# Tuning a minibinder against a PadR-family domain

Target, the PadR N-terminal domain-containing transcription regulator from Micromonosporaceae: MADQDGSNGGDRQTQLLRGALDMCLLALLDKEPAHGYELVRRLEVTGFEGVGYGTIYPLLTRMRRLNLVADEMQASPSGPPRKVYAPTAAGRERLHAWREQWTRFVDTVNSALTTPDTDSPRS

Starting binder, 93 residues: NNFFDILMKKLQKEAKEDDDNEELLEELQQLLKMYKKAKKKLKKLKKKAKKNGGSGELIEEIQEEIDDAEALEEILEIFIFWYEEKMKKKKKQ

Predicted complex (target, then binder):
């Protein structure tokens, strides 16, 4: 299990991923509409850990309340029908803005974390 | 990771077993009533917190609990409906 203690990876990584989870979820839906089961699996492949239905469905409900996603019932051959989620037009606009905001955030952080080519002597 | 995930595992297991579990159906219906009632209480709490000048963080925390309850209600309603239809088909046979 990748769910470590909170000293090094768990606390900070969890906080960072939680702040990006809604953006990542919306981006995944923009690539391909999906049921909640598929979203959990795709998030795990992306690198999210400890994200299950208890996290995803409330987040999807929130996004629907904010008109960022819409859902449609889809029949299932061997079980209850499932909701398929996809972004609305407003959701796609929000995703575009979030991508720009994220890019600026990443550039800022990377600038601080990147070891510049300074103080190195020249021959 | 909590009650929601445990419930989803139970519902998925029950759907696979293809048996009649009227006790489970009744339990799910009672659980749905409980969450509808809790959601009403949370909405009233949110309104009261806004009136009393509650912080934006507090209001958002209450809203997150409302969203949690709504998500669970929707899952319960889908499964209850599906299971009731399944039981109707078996009784006709």
């Amino acid at each position: 299990m990748a769910d470590q203690d909170g000293s090094n990876g768990g606390d900070r990584q969890t906080q960072l991923l939680r702040g990006a989870l809604d953006m990542c979820l919306l981006a995944l839906l923009d690539k391909e509409p999906a049921h909640g089961y598929e979203l959990v699996r795709r998030l795990e492949v992306t690198g999210f850990e400890g994200v299950g239905y208890g996290t995803i469905y409330p987040l999807l409900t929130r996004m629907r309340r904010l008109n960022l996603v819409a859902d449609e019932m889809q029949a299932s051959p061997s079980g209850p029908p499932r909701k398929v989620y996809a972004p609305t037009a407003a959701g796609r606009e929000r995703l575009h803005a979030w991508r720009e905001q994220w890019t600026r955030f990443v550039d800022t952080v990377n600038s601080a974390l990147t070891t510049p080519d300074t103080d190195s002597p020249r021959s | 990771n909590n009650f929601f995930d445990i419930l989803m595992k139970k519902l998925q297991k029950e759907a696979k077993e293809d048996d009649d579990n009227e006790e489970l159906l009744e339990e799910l219906q009672q659980l749905l009533k409980m969450y509808k009632k809790a959601k009403k209480k949370l909405k009233k709490l949110k309104k009261k917190a806004k009136k009393n000048g509650g912080s934006g963080e507090l209001i958002e925390e209450i809203q997150e609990e409302i969203d949690d309850a709504e998500a669970l209600e929707e899952i319960l309603e889908i499964f209850i409906f599906w299971y009731e239809e399944k039981m109707k088909k078996k009784k006709k046979q």

The target site spans a helical surface bearing Tyr53, Gly54, Tyr57, Pro58 and Thr61, a basic cluster of Arg62, Arg64 and Arg65, and the Gly79–Pro81 loop with strand residues Met73 and Lys83. The binder meets it with helices 1 and 3.

All structures and outcomes here come from computer prediction, with nothing measured in an assay. Each round mutates the parent, the best binder so far, and its mutations are dropped unless noted.

## Helix 1 and the target tyrosines

Round 1 makes N1S and F4Y. Binder Asn1 grazes target Gly54, while Phe4 rests against target Tyr53, Gly54 and Tyr57. The variant ranks worse. Its placement is too uncertain to reveal contacts or single out either mutation.

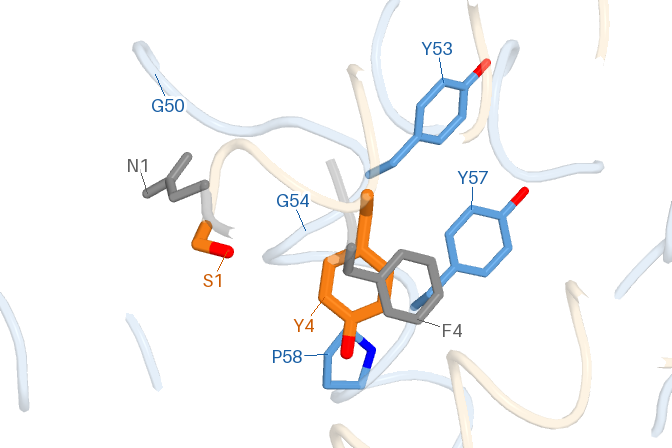
F4Y and N1S near target Tyr53, Gly54 and Tyr57, with old side chains gray, new ones orange and target residues blue. Each close-up shows one of several predicted models, with close polar atoms joined by dashes; the text follows the consensus of the predictions, so the two can differ.

Round 2 combines F4V with Q63L and I78T on helix 3. Binder Gln63 lies against target Arg65, and Ile78 against target Met73, Pro81 and Lys83. Predicted binding is greatly reduced, and no reliable pose emerges. Smaller side chains at 4 and 78 may leave two packing sites underfilled.

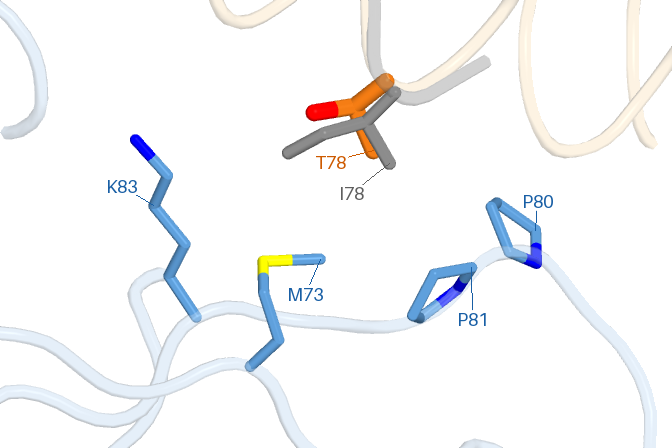
I78T, overlaid on the parent's pose, beside target Met73, Pro81 and Lys83.

Round 3 brings D5A, M8F and E74D. Binder Asp5 hydrogen-bonds to the backbone of target Tyr53 and Gly54, Met8 touches that tyrosine, and Glu74 forms salt bridges with target Arg64 and Lys83. The set is predicted to be very harmful. The pose is uncertain, but alanine cannot make Asp5's side-chain hydrogen bonds, and aspartate may fall short of Glu74's partners.

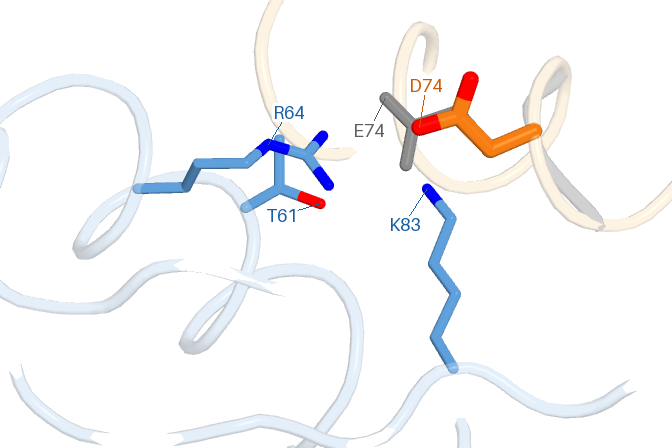
E74D, overlaid on the parent's pose, near target Arg64 and Lys83.

Round 4 pairs F4Y with I75Q, where both original residues touch target Tyr57. It ranks far better and becomes the parent. Binder Tyr4 keeps the phenylalanine's contacts, and Gln75 still meets target Tyr57. Elsewhere, binder Glu70 gains a salt bridge to target Arg64, while Phe79 loosens from target Pro80. Added polarity may suit a partly exposed tyrosine patch, though round 1 shows that F4Y alone cannot be assumed to help.

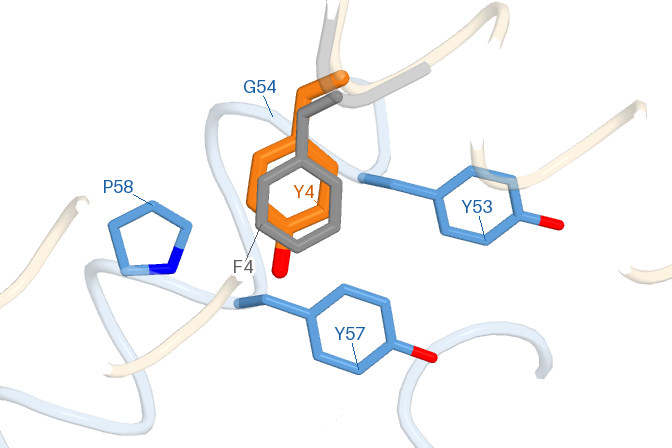
F4Y against target Tyr53, Gly54, Tyr57 and Pro58.

## The centre of the site

Round 5 makes E17D, A71S and F79Q. Binder Glu17 has no lasting target contact, Ala71 sits against target Tyr57 and Pro58, and Phe79 brushes target Pro80. Predicted binding falls sharply. Ser71 keeps alanine's contacts, while Asp17 and Gln79 make no stable ones, so the interface does little to explain the drop.

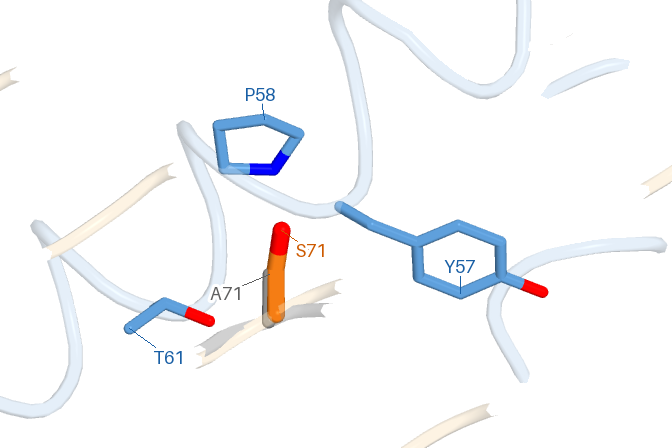
A71S beside target Tyr57, Pro58 and Thr61.

Round 6 combines M8F, D68K and Y83L. Binder Met8 now spans target Tyr53 and Tyr57, Asp68 touches target Pro58, and Tyr83 is off the interface. This variant ranks worse. Lys68 still reaches the proline and Leu83 stays clear, but Phe8 disengages. Binder Tyr4 also loses target Tyr57, and Gln12 loses its hydrogen bond to target Tyr53. A rigid ring may fit here less well than flexible methionine.

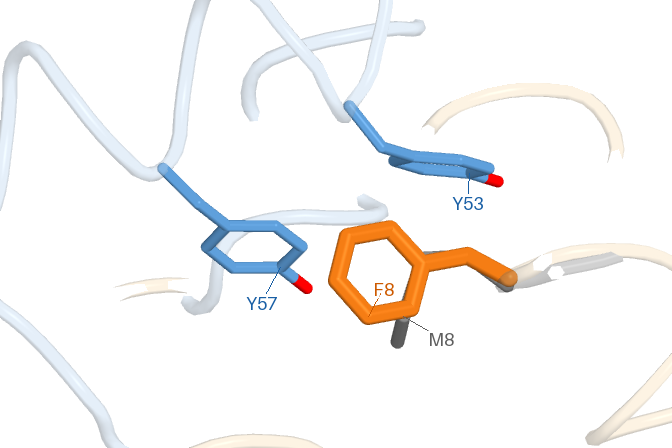
M8F near target Tyr53 and Tyr57.

Round 7 introduces M8D, E70S and F79V, replacing the same methionine, the glutamate that contacts target Thr61 and Arg64, and the phenylalanine near target Pro80. Together they are predicted to be strongly harmful. No dependable pose results. A charge against aromatic rings and a forfeited salt bridge are both plausible costs.

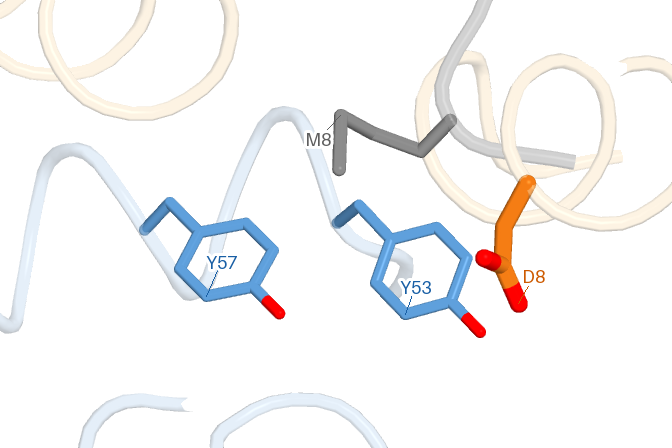
M8D, overlaid on the parent's pose, beside target Tyr53 and Tyr57.

## Helix 3 and the basic residues

Round 8 makes E60D, Q63R and E64I. Binder Glu60 skims target Arg62 and Arg65, Gln63 leans on Arg65, and Glu64 skims Arg62. The result ranks far worse. Asp60 and Ile64 make no lasting contact, and binder Arg63 lands close to target Arg65, suggesting repulsion between like charges.

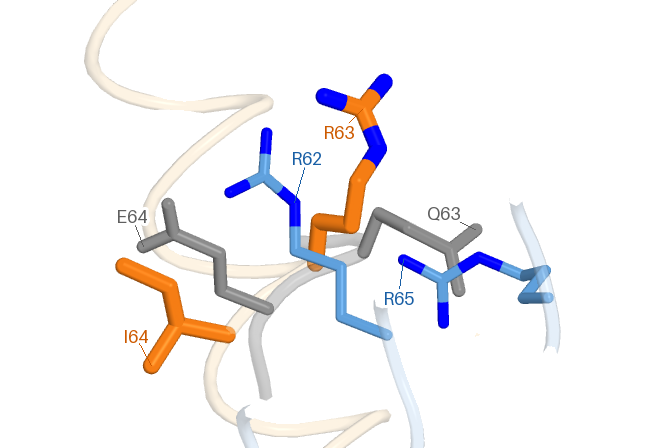
Q63R and E64I near target Arg62 and Arg65.

Round 9 applies Y4F and E74L, altering the ring on the target's tyrosine patch and the glutamate bridging target Arg64 and Lys83. Predicted binding is much reduced. The model cannot place the binder with confidence. Leucine cannot form salt bridges, but the missing hydroxyl at position 4 may matter too.

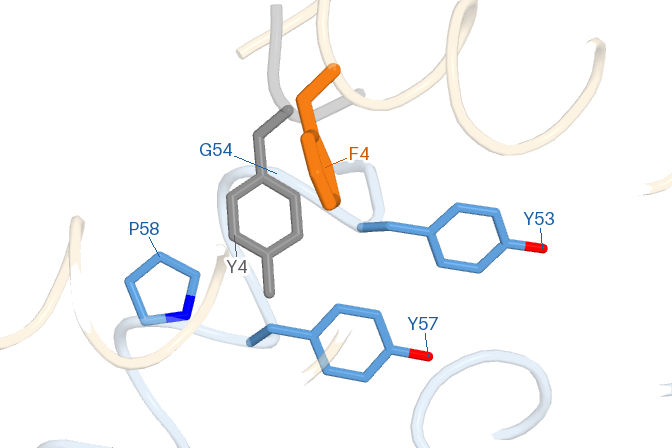
Y4F at target Tyr53, Gly54, Tyr57 and Pro58.

Round 10 combines D5L, A71L and W82H. Binder Asp5 holds the target backbone at Tyr53 and Gly54, and Ala71 faces target Tyr57 and Pro58. Trp82 covers the target's Gly79–Pro81 loop and hydrogen-bonds to the Gly79 backbone. The variant ranks far worse, with an unreliable pose. Lost hydrogen bonds at 5, crowding at 71 and a smaller ring at 82 could each contribute.

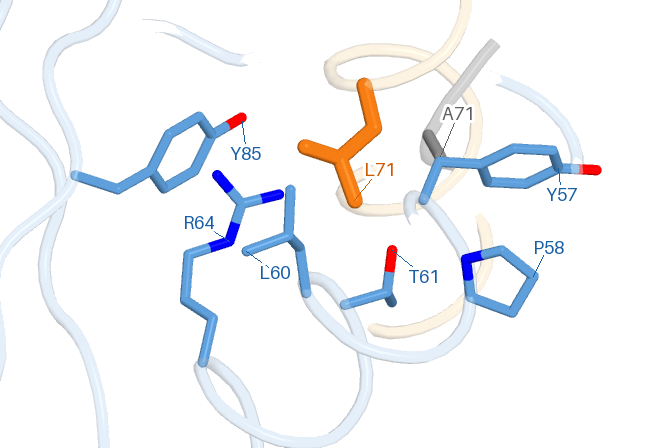
A71L among target Tyr57, Pro58, Leu60 and Thr61.

Round 11 pairs M8F, at the target tyrosines, with E74Q, at the salt bridges to target Arg64 and Lys83. The pair is predicted to be very harmful. Binder Phe8 touches only target Tyr53, and Gln74 keeps just a hydrogen bond to target Lys83. The binder's Gln12 hydrogen bond and Glu70 salt bridge also disappear. Glutamine has glutamate's reach, which suggests that charge matters at 74, although M8F may share the blame.

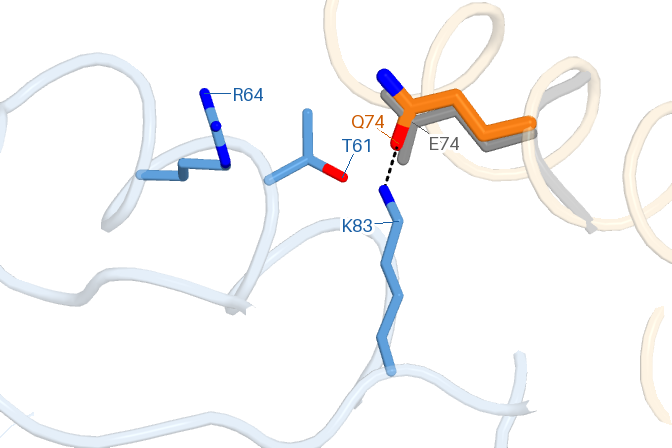
E74Q near target Thr61, Arg64 and Lys83.

## The edges of the interface

Round 12 makes E64V and F79Y, at residues that lightly touch target Arg62 and Pro80, respectively. Predicted binding is reduced. Binder Val64 remains marginal, and Tyr79 settles onto target Pro80 while Trp82 loses target Pro81. The new packing may come at the tryptophan's expense, and an acid near the arginines is also gone.

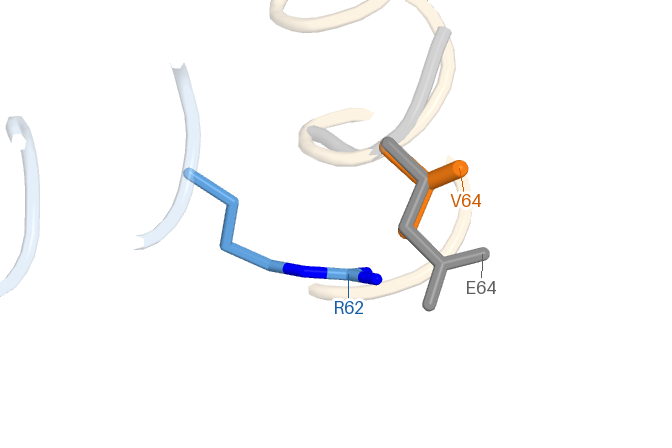
E64V beside target Arg62.

Round 13 brings Q12V and Q63W. Binder Gln12 lies against and hydrogen-bonds to target Tyr53, and Gln63 meets target Arg65. It ranks worse. Trp63 keeps the arginine contact, but Val12 loses the tyrosine, probably being too short and nonpolar. Binder Glu60 gains a salt bridge to target Arg62, while Glu70 loses its own to target Arg64.

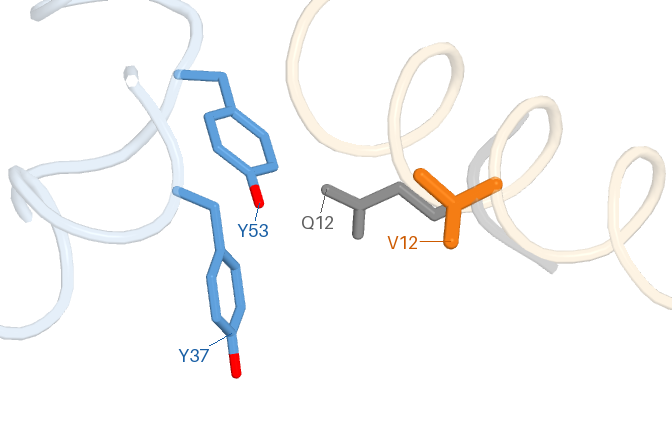
Q12V near target Tyr37 and Tyr53.

## The middle of helix 3

Round 14 combines E60V, A71R and E74D. These replace a glutamate skimming target Arg62 and Arg65, the alanine facing target Tyr57 and Pro58, and the glutamate paired with target Arg64 and Lys83. Predicted binding drops steeply, leaving no trustworthy pose. Arginine is probably too bulky for position 71, and the shorter acid at 74 may again fail to reach.

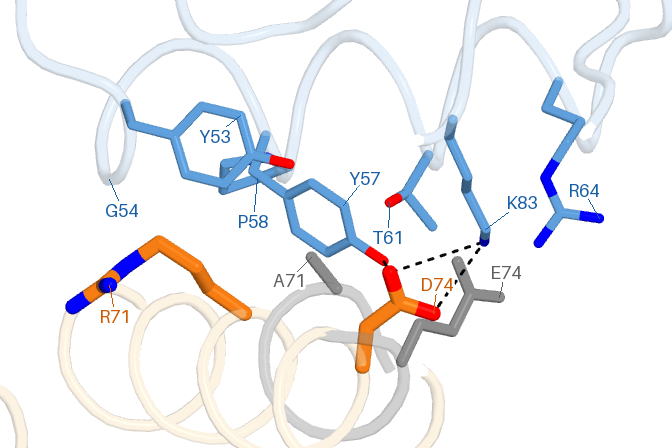
E74D and A71R near target Tyr57, Pro58, Arg64 and Lys83.

Round 15 makes D68K, A71S and K92A. Binder Asp68 touches target Pro58, Ala71 touches target Tyr57 and Pro58, and Lys92 is off the interface. The set is predicted to be helpful and becomes the parent. Lys68 stays on the proline, Ser71 keeps only the tyrosine, and Ala92 remains clear. These contacts do not explain the gain. D68K and A71S each appeared in a losing variant, so their effects may depend on the accompanying mutations.

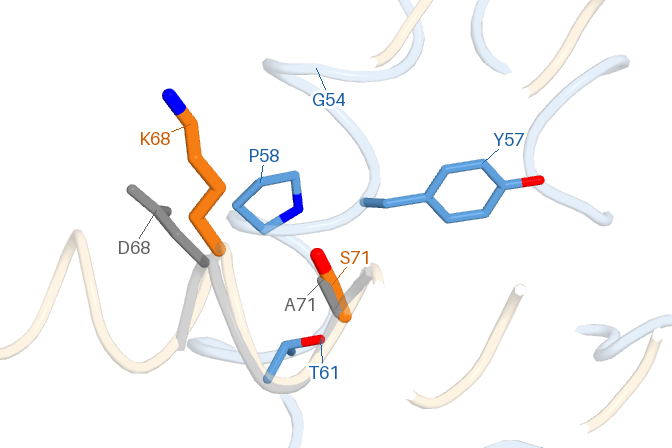
A71S and D68K beside target Tyr57, Pro58 and Thr61.

Round 16 applies D5N, D67E and E70A. Binder Asp5 binds the target backbone at Tyr53 and Gly54. Asp67 and Glu70 flank target Thr61 and form salt bridges with target Arg65 and Arg64, respectively. The variant ranks far worse and has no clear pose. Removing two negative charges and lengthening a third acid may disrupt the polar pairing.

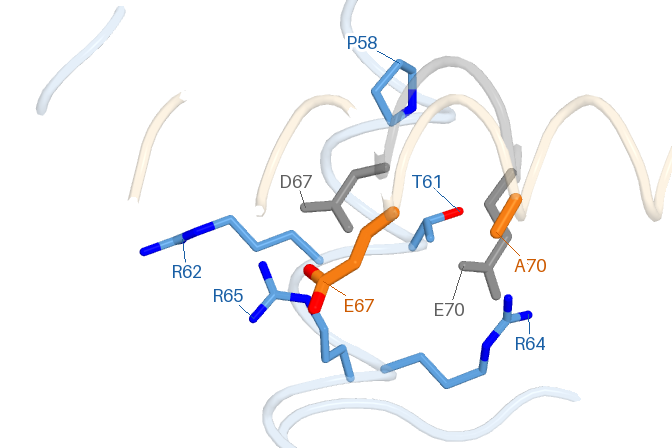
D67E and E70A, overlaid on the parent's pose, near target Thr61, Arg64 and Arg65.

## What the target favors

The best design, from round 15, carries F4Y, D68K, A71S, I75Q and K92A. It ranks far better than the start, and its interface is confidently predicted.

Final binder: NNFYDILMKKLQKEAKEDDDNEELLEELQQLLKMYKKAKKKLKKLKKKAKKNGGSGELIEEIQEEIDKAESLEEQLEIFIFWYEEKMKKKKAQ

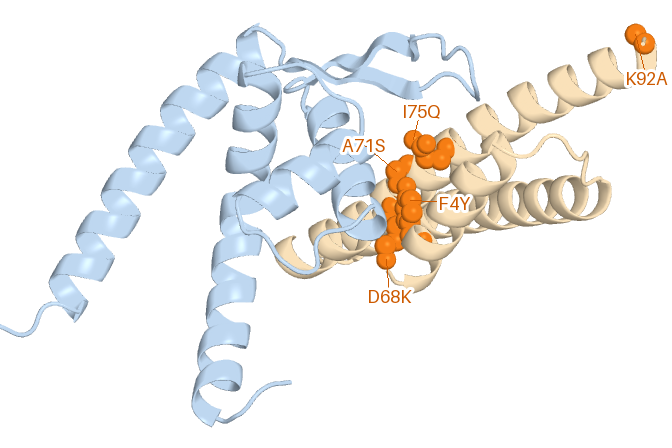
The final complex, with the target pale blue, the binder pale orange and side chains that differ from the start as orange spheres.

No mutation is tested alone, so these preferences are inferences. On binder helix 1, the predictions favor an aromatic Tyr4 and a flexible Met8 against target Tyr53 and Tyr57, with Asp5 and Gln12 supplying hydrogen bonds.

On helix 3, they favor acids facing the target's basic residues: Asp67 for Arg65, Glu70 for Arg64, and Glu74 for Arg64 and Lys83. Binder Glu64 also pairs with target Arg18 in the final model. Beside target Tyr57, the favored design has a small residue at 71 and glutamine at 75. Binder Ile78 and Trp82 provide nonpolar cover for the target's proline loop.

The predictions argue against replacing binder Asp5, Met8 or Glu74, adding bulk at 71, or placing a positive charge at 63. Charge preferences appear to be local, since the best design accommodates Lys68 against target Pro58.